The binder covered a mostly helical surface of a DinB-like domain-containing protein from Acidobacteriota. This surface comprised a helix near the amino terminus, the loop leading into it, and parts of later helices, and it mixed nonpolar side chains with charged and polar ones. The binder was a nanobody, numbered here sequentially along its chain. All structures and binding outcomes described below were computed rather than measured.

Target sequence: MTEYQQHLDSYTEGNDPLAMQEQAPIILMNLIKGAADTELRARPAPGKWSIGEILVHLADDEIATAWRYRQMIEHCGCDLASFDQDQWARLGDYASWNPSEALELFRLLRAANLRMLAKLNSEDWQKYGIHAERGKITVADLARHMAGHDINHIDQVRRILGRAEAAAS

Starting nanobody sequence: QVQLQESGGGLVQPGGSLRLSCAASGSVSSDFVFGWYRQPPGKQREWVATILSAGGAYYADSVKGRFAISRDNAKNTVYLQMNDLKPEDTAVYYCNAFVVFVNSWGQGTQVTVSS

Predicted structure:
Amino acid sequence: MTEYQQHLDSYTEGNDPLAMQEQAPIILMNLIKGAADTELRARPAPGKWSIGEILVHLADDEIATAWRYRQMIEHCGCDLASFDQDQWARLGDYASWNPSEALELFRLLRAANLRMLAKLNSEDWQKYGIHAERGKITVADLARHMAGHDINHIDQVRRILGRAEAAAS
Amino acid sequence: QVQLQESGGGLVQPGGSLRLSCAASGSVSSDFVFGWYRQPPGKQREWVATILSAGGAYYADSVKGRFAISRDNAKNTVYLQMNDLKPEDTAVYYCNAFVVFVNSWGQGTQVTVSS
Repeated sequence: MTEYQQHLDSYTEGNDPLAMQEQAPIILMNLIKGAADTELRARPAPGKWSIGEILVHLADDEIATAWRYRQMIEHCGCDLASFDQDQWARLGDYASWNPSEALELFRLLRAANLRMLAKLNSEDWQKYGIHAERGKITVADLARHMAGHDINHIDQVRRILGRAEAAAS
Repeated sequence: QVQLQESGGGLVQPGGSLRLSCAASGSVSSDFVFGWYRQPPGKQREWVATILSAGGAYYADSVKGRFAISRDNAKNTVYLQMNDLKPEDTAVYYCNAFVVFVNSWGQGTQVTVSS
């Protein structure tokens, strides 16, 4: 196993983060396939995102991450601009989106990023940026972080769907 | 559950070629991510190649340019074309399938590169 592959395995319990990232849109599509539009748009509590809003957030995070990957590769050692996800949710009017369109946007952005990541050489994976709170993060670190980020939101979507089923029974 | 069966291993001279096959059966779909791993004699299993469900393929540095992974979704089969084989490619080769964060493994096929 290459140094690069060993690095990737350490953060996802031996799983390939690119494989994990590719699976996330598929898992989400299957989770929401039978849900009513009203269920996808309903916020589970005040101040909490609906499933539809989570899907737009995933797409916007993928946009930000696409830029970060390219910045780190082109300008290794660059500062990585932070962003306020709650402000982005307001600016993007996440609540108004069609949830199926949001998921499709996430899927396409993810596919484009994975096409690029799959072609990187070992040197590219070690290129890095400086995150205000996390410090030095490599392209490999960011890819693994996004795989974990997907799991967190998939679990969040499952919890919302499970709560809705309990209330309806 | 998915079951994986490798074939195509054998003895080959340095500079030669082999094509490994991995037949997947059971609950198989086009959404699977497939990979090849190998375990050289006396060493830990190491990653060789991955092919994503959308077709993107990537490789360990030691095999890049010599090996090619591919898939035939109609046959539920994954291939590893191994060219310009070297003695250090001697290993048991394992097929891997990954879906919904679950790994499945084949039994392995022996590849021996020797004069």

The first trial changed the binder's glycine 56 to phenylalanine in CDR2, where glycine had made no steady contact. The replacement seemed to help predicted binding greatly and became the running best. Phe56 lay against the target's Leu114 and Arg115, while the binder's Leu52 gained contacts with Ala19 and Leu114. Adding a side chain here probably engaged an otherwise unused helix surface.

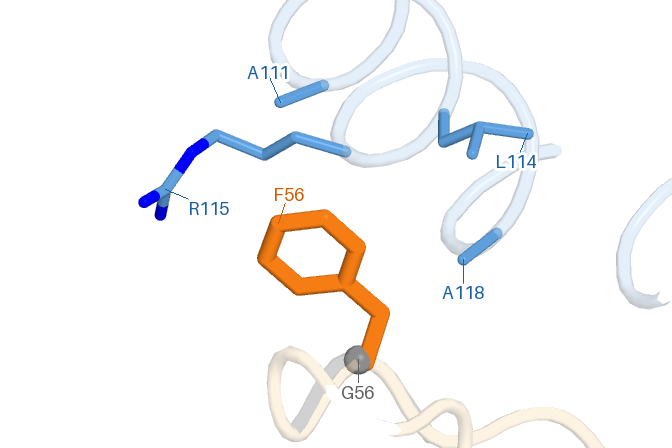
Glycine 56 to phenylalanine near target Leu114 and Arg115, with the old side chain gray, the new one orange and target residues blue. The close-ups each come from a single predicted structure, whose polar contacts are dashed; the text follows the consensus of the predictions, so the two can differ.

The second trial changed tyrosine 58 to glycine. This CDR2 tyrosine hydrogen-bonded to the target's Asp16 and rested on Asp16, Leu18 and Ala118. Were the replacement adopted, the target was expected to be held far more weakly. No reliable binding arrangement emerged, presumably because both polar and nonpolar contacts had been removed.

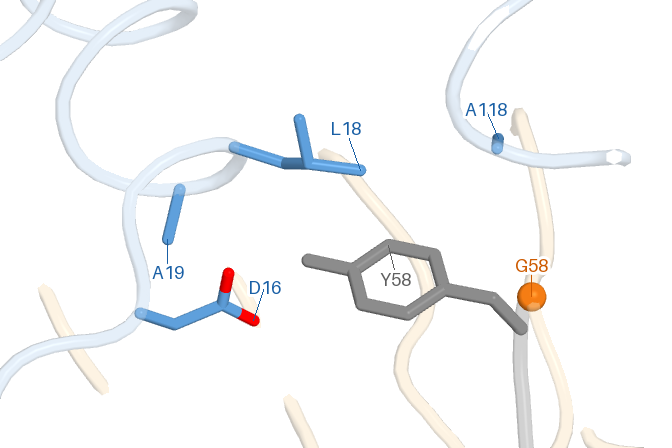
Tyrosine 58 to glycine, with target Asp16, Leu18 and Ala118.

The third trial changed tyrosine 58 to phenylalanine, removing the hydroxyl from the residue that bonded to Asp16. The resulting binder was predicted to be a much looser partner. The ring kept the target's Leu18 and Ala118 and reached Leu117 and Trp125, but left Asp16. Elsewhere, the binder's Thr50 bonded to Asp16, Phe56 reached Ala118, and Leu52 lost Ala19. The new contacts apparently could not compensate for tyrosine's hydrogen bond.

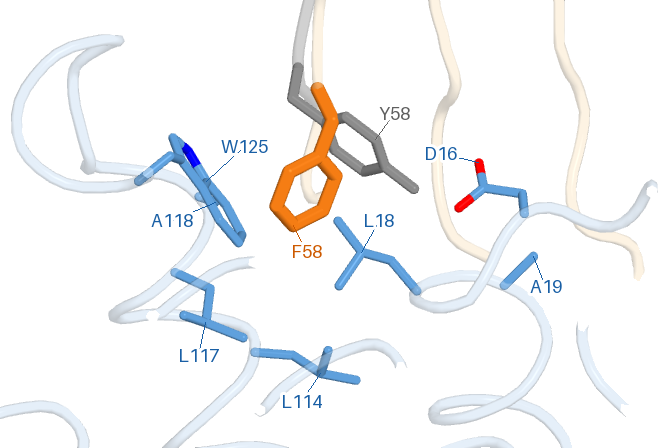
Tyrosine 58 to phenylalanine, with target Asp16, Leu18, Leu117, Ala118 and Trp125.

The fourth trial changed leucine 52 to valine, at a CDR2 position touching the target's Ala19, Glu22 and Leu114. The variant was computed to be strongly destabilizing for binding. It could not be placed with confidence, perhaps because valine was too short to bridge the two helices.

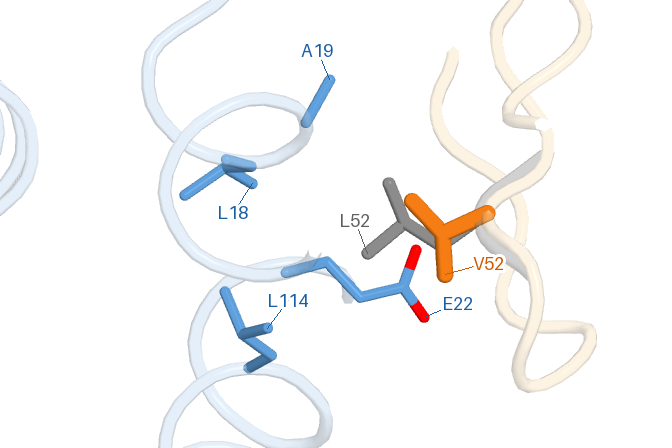
Leucine 52 to valine, overlaid on the earlier design's pose, with target Ala19, Glu22 and Leu114.

The fifth trial changed serine 53 to arginine in CDR2. The serine hydrogen-bonded to the target's Glu22 through both backbone and side chain. The predicted verdict was a loss. Arg53 kept the backbone bond and lay against Ile26, but formed no salt bridge with Glu22. A short hydroxyl seemed better placed for this carboxylate than a long, charged side chain.

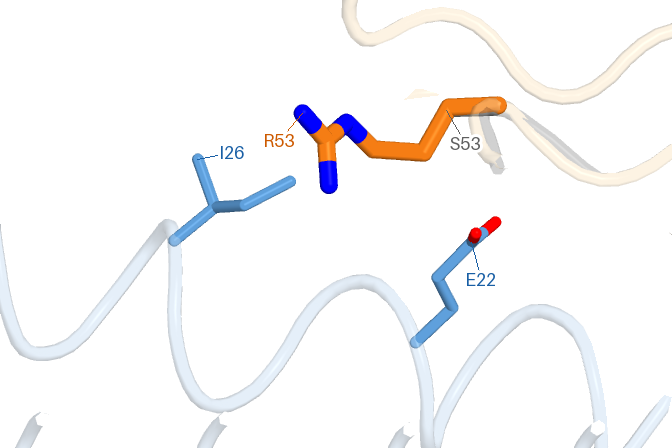
Serine 53 to arginine, with target Glu22 and Ile26.

The sixth trial changed valine 33 to histidine in CDR1, where valine sat against the target's Ala19. This seemed to hurt modelled binding severely. The complex had no dependable structure, and the larger, polar ring may have crowded a close nonpolar contact.

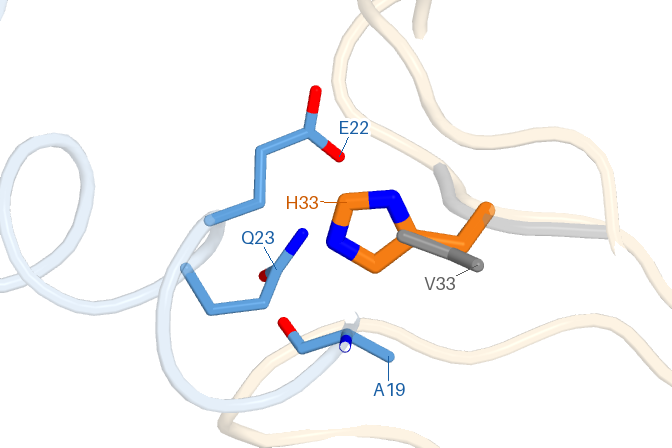
Valine 33 to histidine, overlaid on the earlier design's pose, with target Ala19, Glu22 and Gln23.

The seventh trial changed phenylalanine 56 to aspartate, replacing the ring that touched the target's Leu114 and Arg115. With this replacement, the target was expected to be held about equally tightly, and Phe56 was retained. Asp56 gave up Leu114 but stayed against Arg115 and formed a salt bridge with it. Charge pairing apparently offset the lost nonpolar contact.

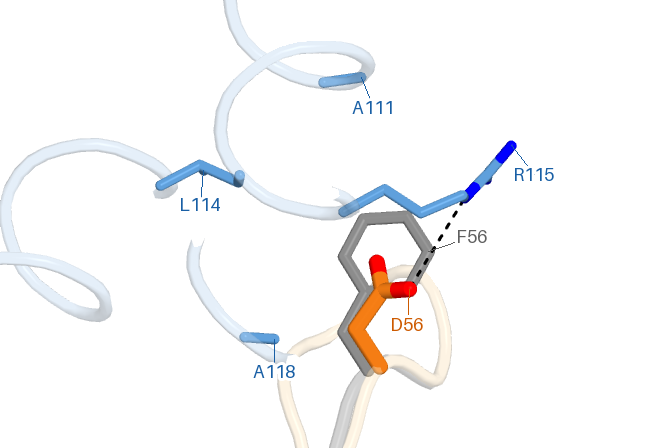
Phenylalanine 56 to aspartate, with target Leu114 and Arg115.

The eighth trial changed leucine 52 to phenylalanine, enlarging the side chain beside Ala19, Glu22 and Leu114. The target was predicted to find this binder a far looser partner. No convincing complex resulted. Since valine had also fared poorly, shape probably mattered as well as hydrophobicity.

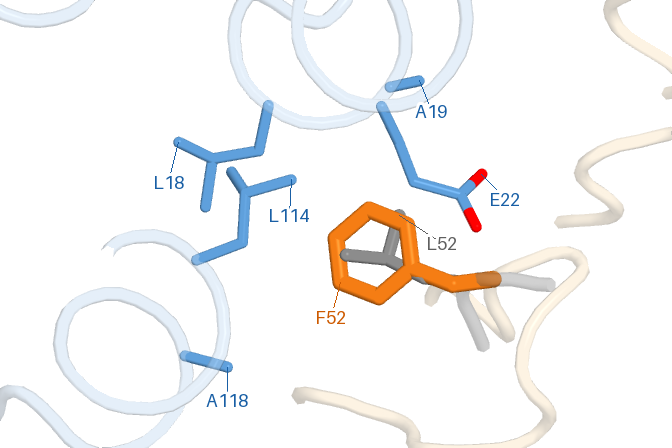
Leucine 52 to phenylalanine, with target Leu18, Ala19, Glu22 and Leu114.

The ninth trial changed phenylalanine 98 to aspartate in CDR3, where the ring covered the target's Ala19, Met20 and Gln23. In the prediction, this greatly destabilized binding and left the nanobody's placement uncertain. A short carboxylate would cover little of this largely nonpolar patch and be costly to bury.

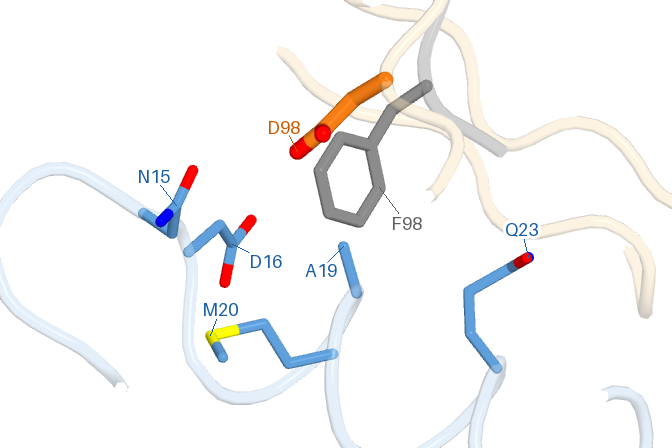
Phenylalanine 98 to aspartate, overlaid on the earlier design's pose, with target Ala19, Met20 and Gln23.

The tenth trial changed tyrosine 58 to asparagine, at the position contacting Asp16, Leu18 and Ala118. The computed result was a large loss, without a trustworthy binding geometry. Asparagine can donate hydrogen bonds, but it probably lacked the reach and surface of tyrosine.

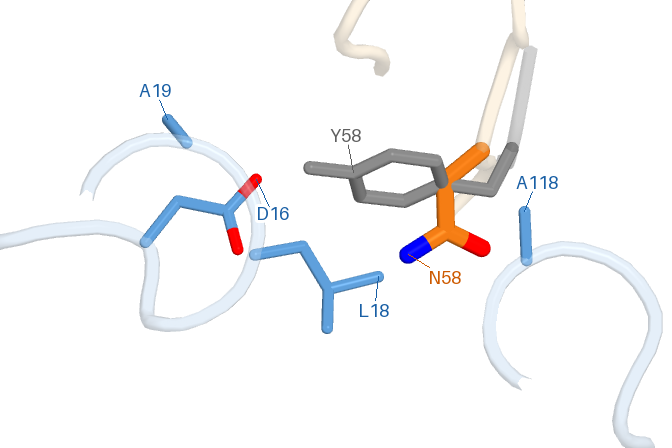
Tyrosine 58 to asparagine, with target Asp16, Leu18 and Ala118.

The eleventh trial changed leucine 52 to aspartate, again beside Ala19, Glu22 and Leu114. The replacement appeared very harmful to predicted binding, and no reliable arrangement was found. The carboxylate would have faced nonpolar side chains and the like charge of Glu22, a plausibly poor match.

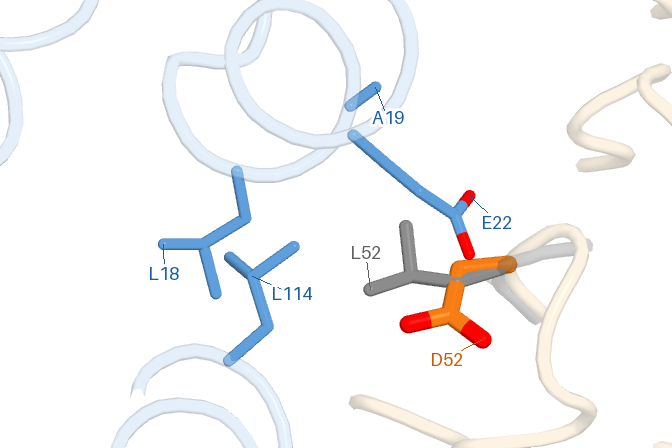
Leucine 52 to aspartate, overlaid on the earlier design's pose, with target Ala19, Glu22 and Leu114.

The twelfth trial changed leucine 52 to histidine, among the same target residues. If it were adopted, a much weaker hold on the target was expected. The binding mode was again unresolved. Like phenylalanine, histidine presents a flat ring, which may fit poorly in a space suited to a branched aliphatic chain.

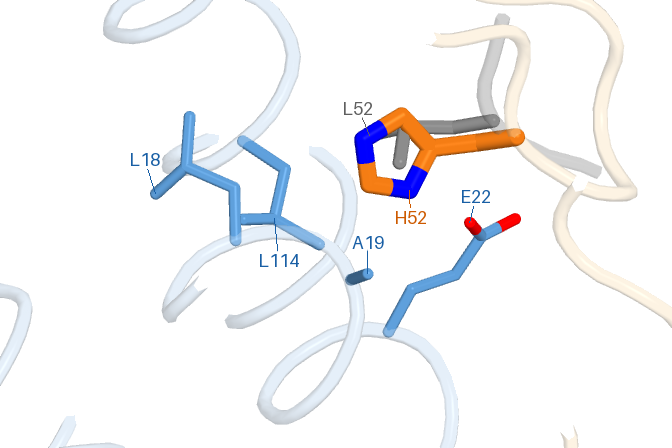
Leucine 52 to histidine, with target Ala19, Glu22 and Leu114.

The thirteenth trial changed phenylalanine 101 to methionine in CDR3. The ring had touched the target's Met20, Gln23, Ile27 and Ile151. The binder was modelled as a looser partner. Met101 kept Met20 and Ile151 but lost Gln23 and Ile27, suggesting that a slender chain filled this broad site less well.

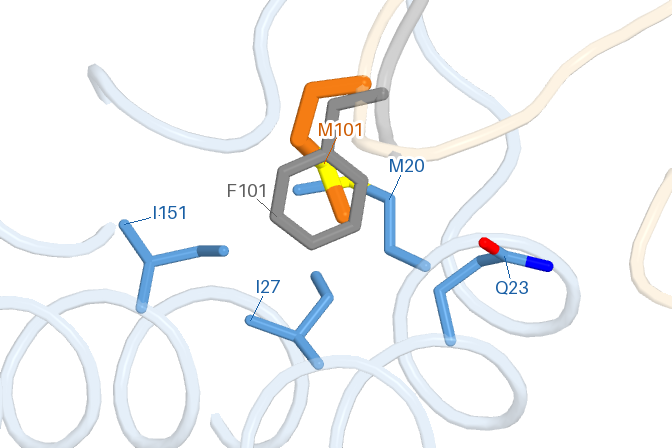
Phenylalanine 101 to methionine, with target Met20, Gln23, Ile27 and Ile151.

The fourteenth trial changed tyrosine 58 to arginine, exchanging the side chain that met Asp16, Leu18 and Ala118. The variant was predicted to be destabilizing, though less so than the other replacements here. Arg58 formed a salt bridge with Asp16 and kept Leu18 and Ala118, while the binder's Leu52 lost Leu114. Its length and polar tip probably reproduced part of tyrosine's role, at some cost to the neighboring fit.

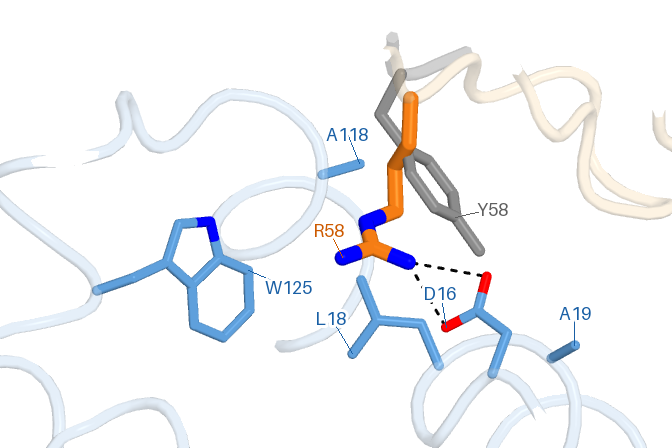
Tyrosine 58 to arginine, with target Asp16, Leu18 and Ala118.

The fifteenth trial changed valine 99 to tyrosine in CDR3, where valine only grazed the target's Gln23. The computed verdict was a gain, and the variant became the running best. Tyr99 merely brushed Gln23, Ile26 and Asn30, while the binder's Phe56 gained contact with Ala111. These modest changes did not clearly explain the improvement.

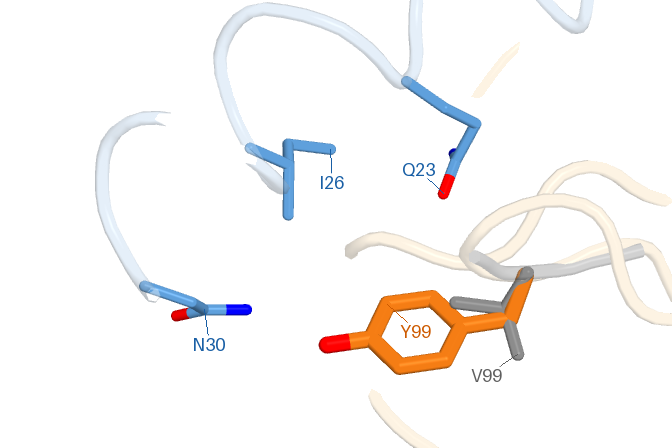
Valine 99 to tyrosine, with target Gln23, Ile26 and Asn30.

The sixteenth trial changed phenylalanine 101 to tyrosine, at the site formed by the target's Met20, Gln23, Ile27 and Ile151. This seemed to help predicted binding and was carried forward. Tyr101 kept those contacts and also reached Ile154. With no new hydrogen bond evident, the benefit probably came from extending the ring's coverage.

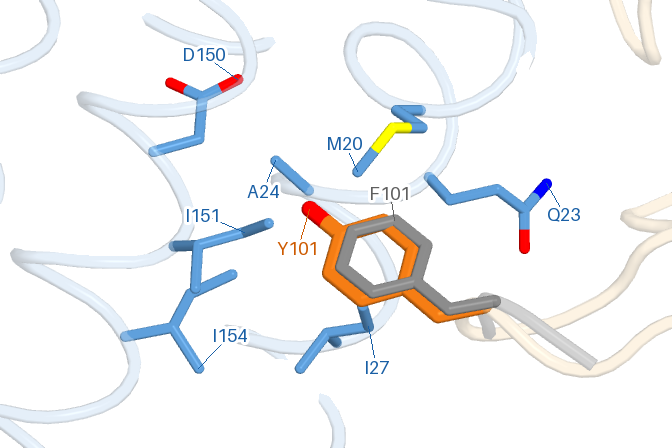
Phenylalanine 101 to tyrosine, with target Met20, Gln23, Ile27, Ile151 and Ile154.

The best design overall therefore combined glycine 56 to phenylalanine, valine 99 to tyrosine and phenylalanine 101 to tyrosine. It was predicted to bind far better than the starting nanobody, with a confidently modelled interface.

Final nanobody sequence: QVQLQESGGGLVQPGGSLRLSCAASGSVSSDFVFGWYRQPPGKQREWVATILSAGFAYYADSVKGRFAISRDNAKNTVYLQMNDLKPEDTAVYYCNAFYVYVNSWGQGTQVTVSS

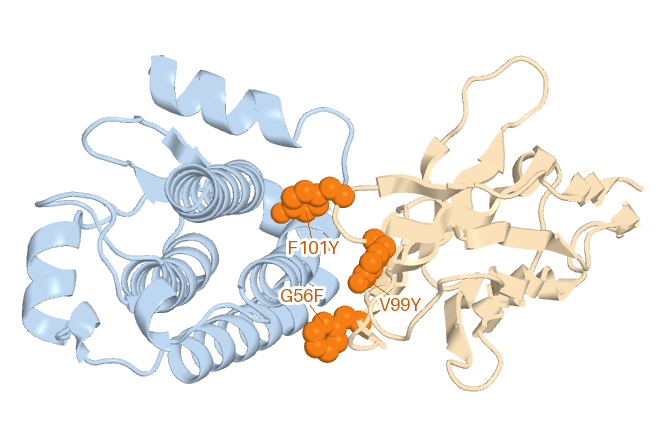
The whole final complex, with the target pale blue, the binder pale orange and side chains differing from the start as orange spheres.

The predictions favored a binder that gripped the target's helix around Ala19 to Ile27 while reaching its neighbors. In CDR2, they favored Leu52 between Ala19 and Leu114, the short hydroxyl of Ser53 at Glu22, and Tyr58 bonding to Asp16 while covering Leu18 and Ala118. Position 56 needed a side chain that engaged Arg115, either aromatic or acidic. Compact Val33 suited Ala19, and CDR3 fared best with aromatics: Phe98 over Ala19 and Met20, Tyr99 at the margin, and Tyr101 among Met20, Ile27, Ile151 and Ile154. Backbone hydrogen bonds to Glu22 and Gln23, and a bond from framework Asp61 to the target's Ser122, were present in both the starting and final designs but were not tested separately. The predictions disfavored shorter, ringed or charged side chains at 52, shortening or removing the hydroxyl at 58, arginine at 53 or 58, histidine at 33, aspartate at 98 and methionine at 101.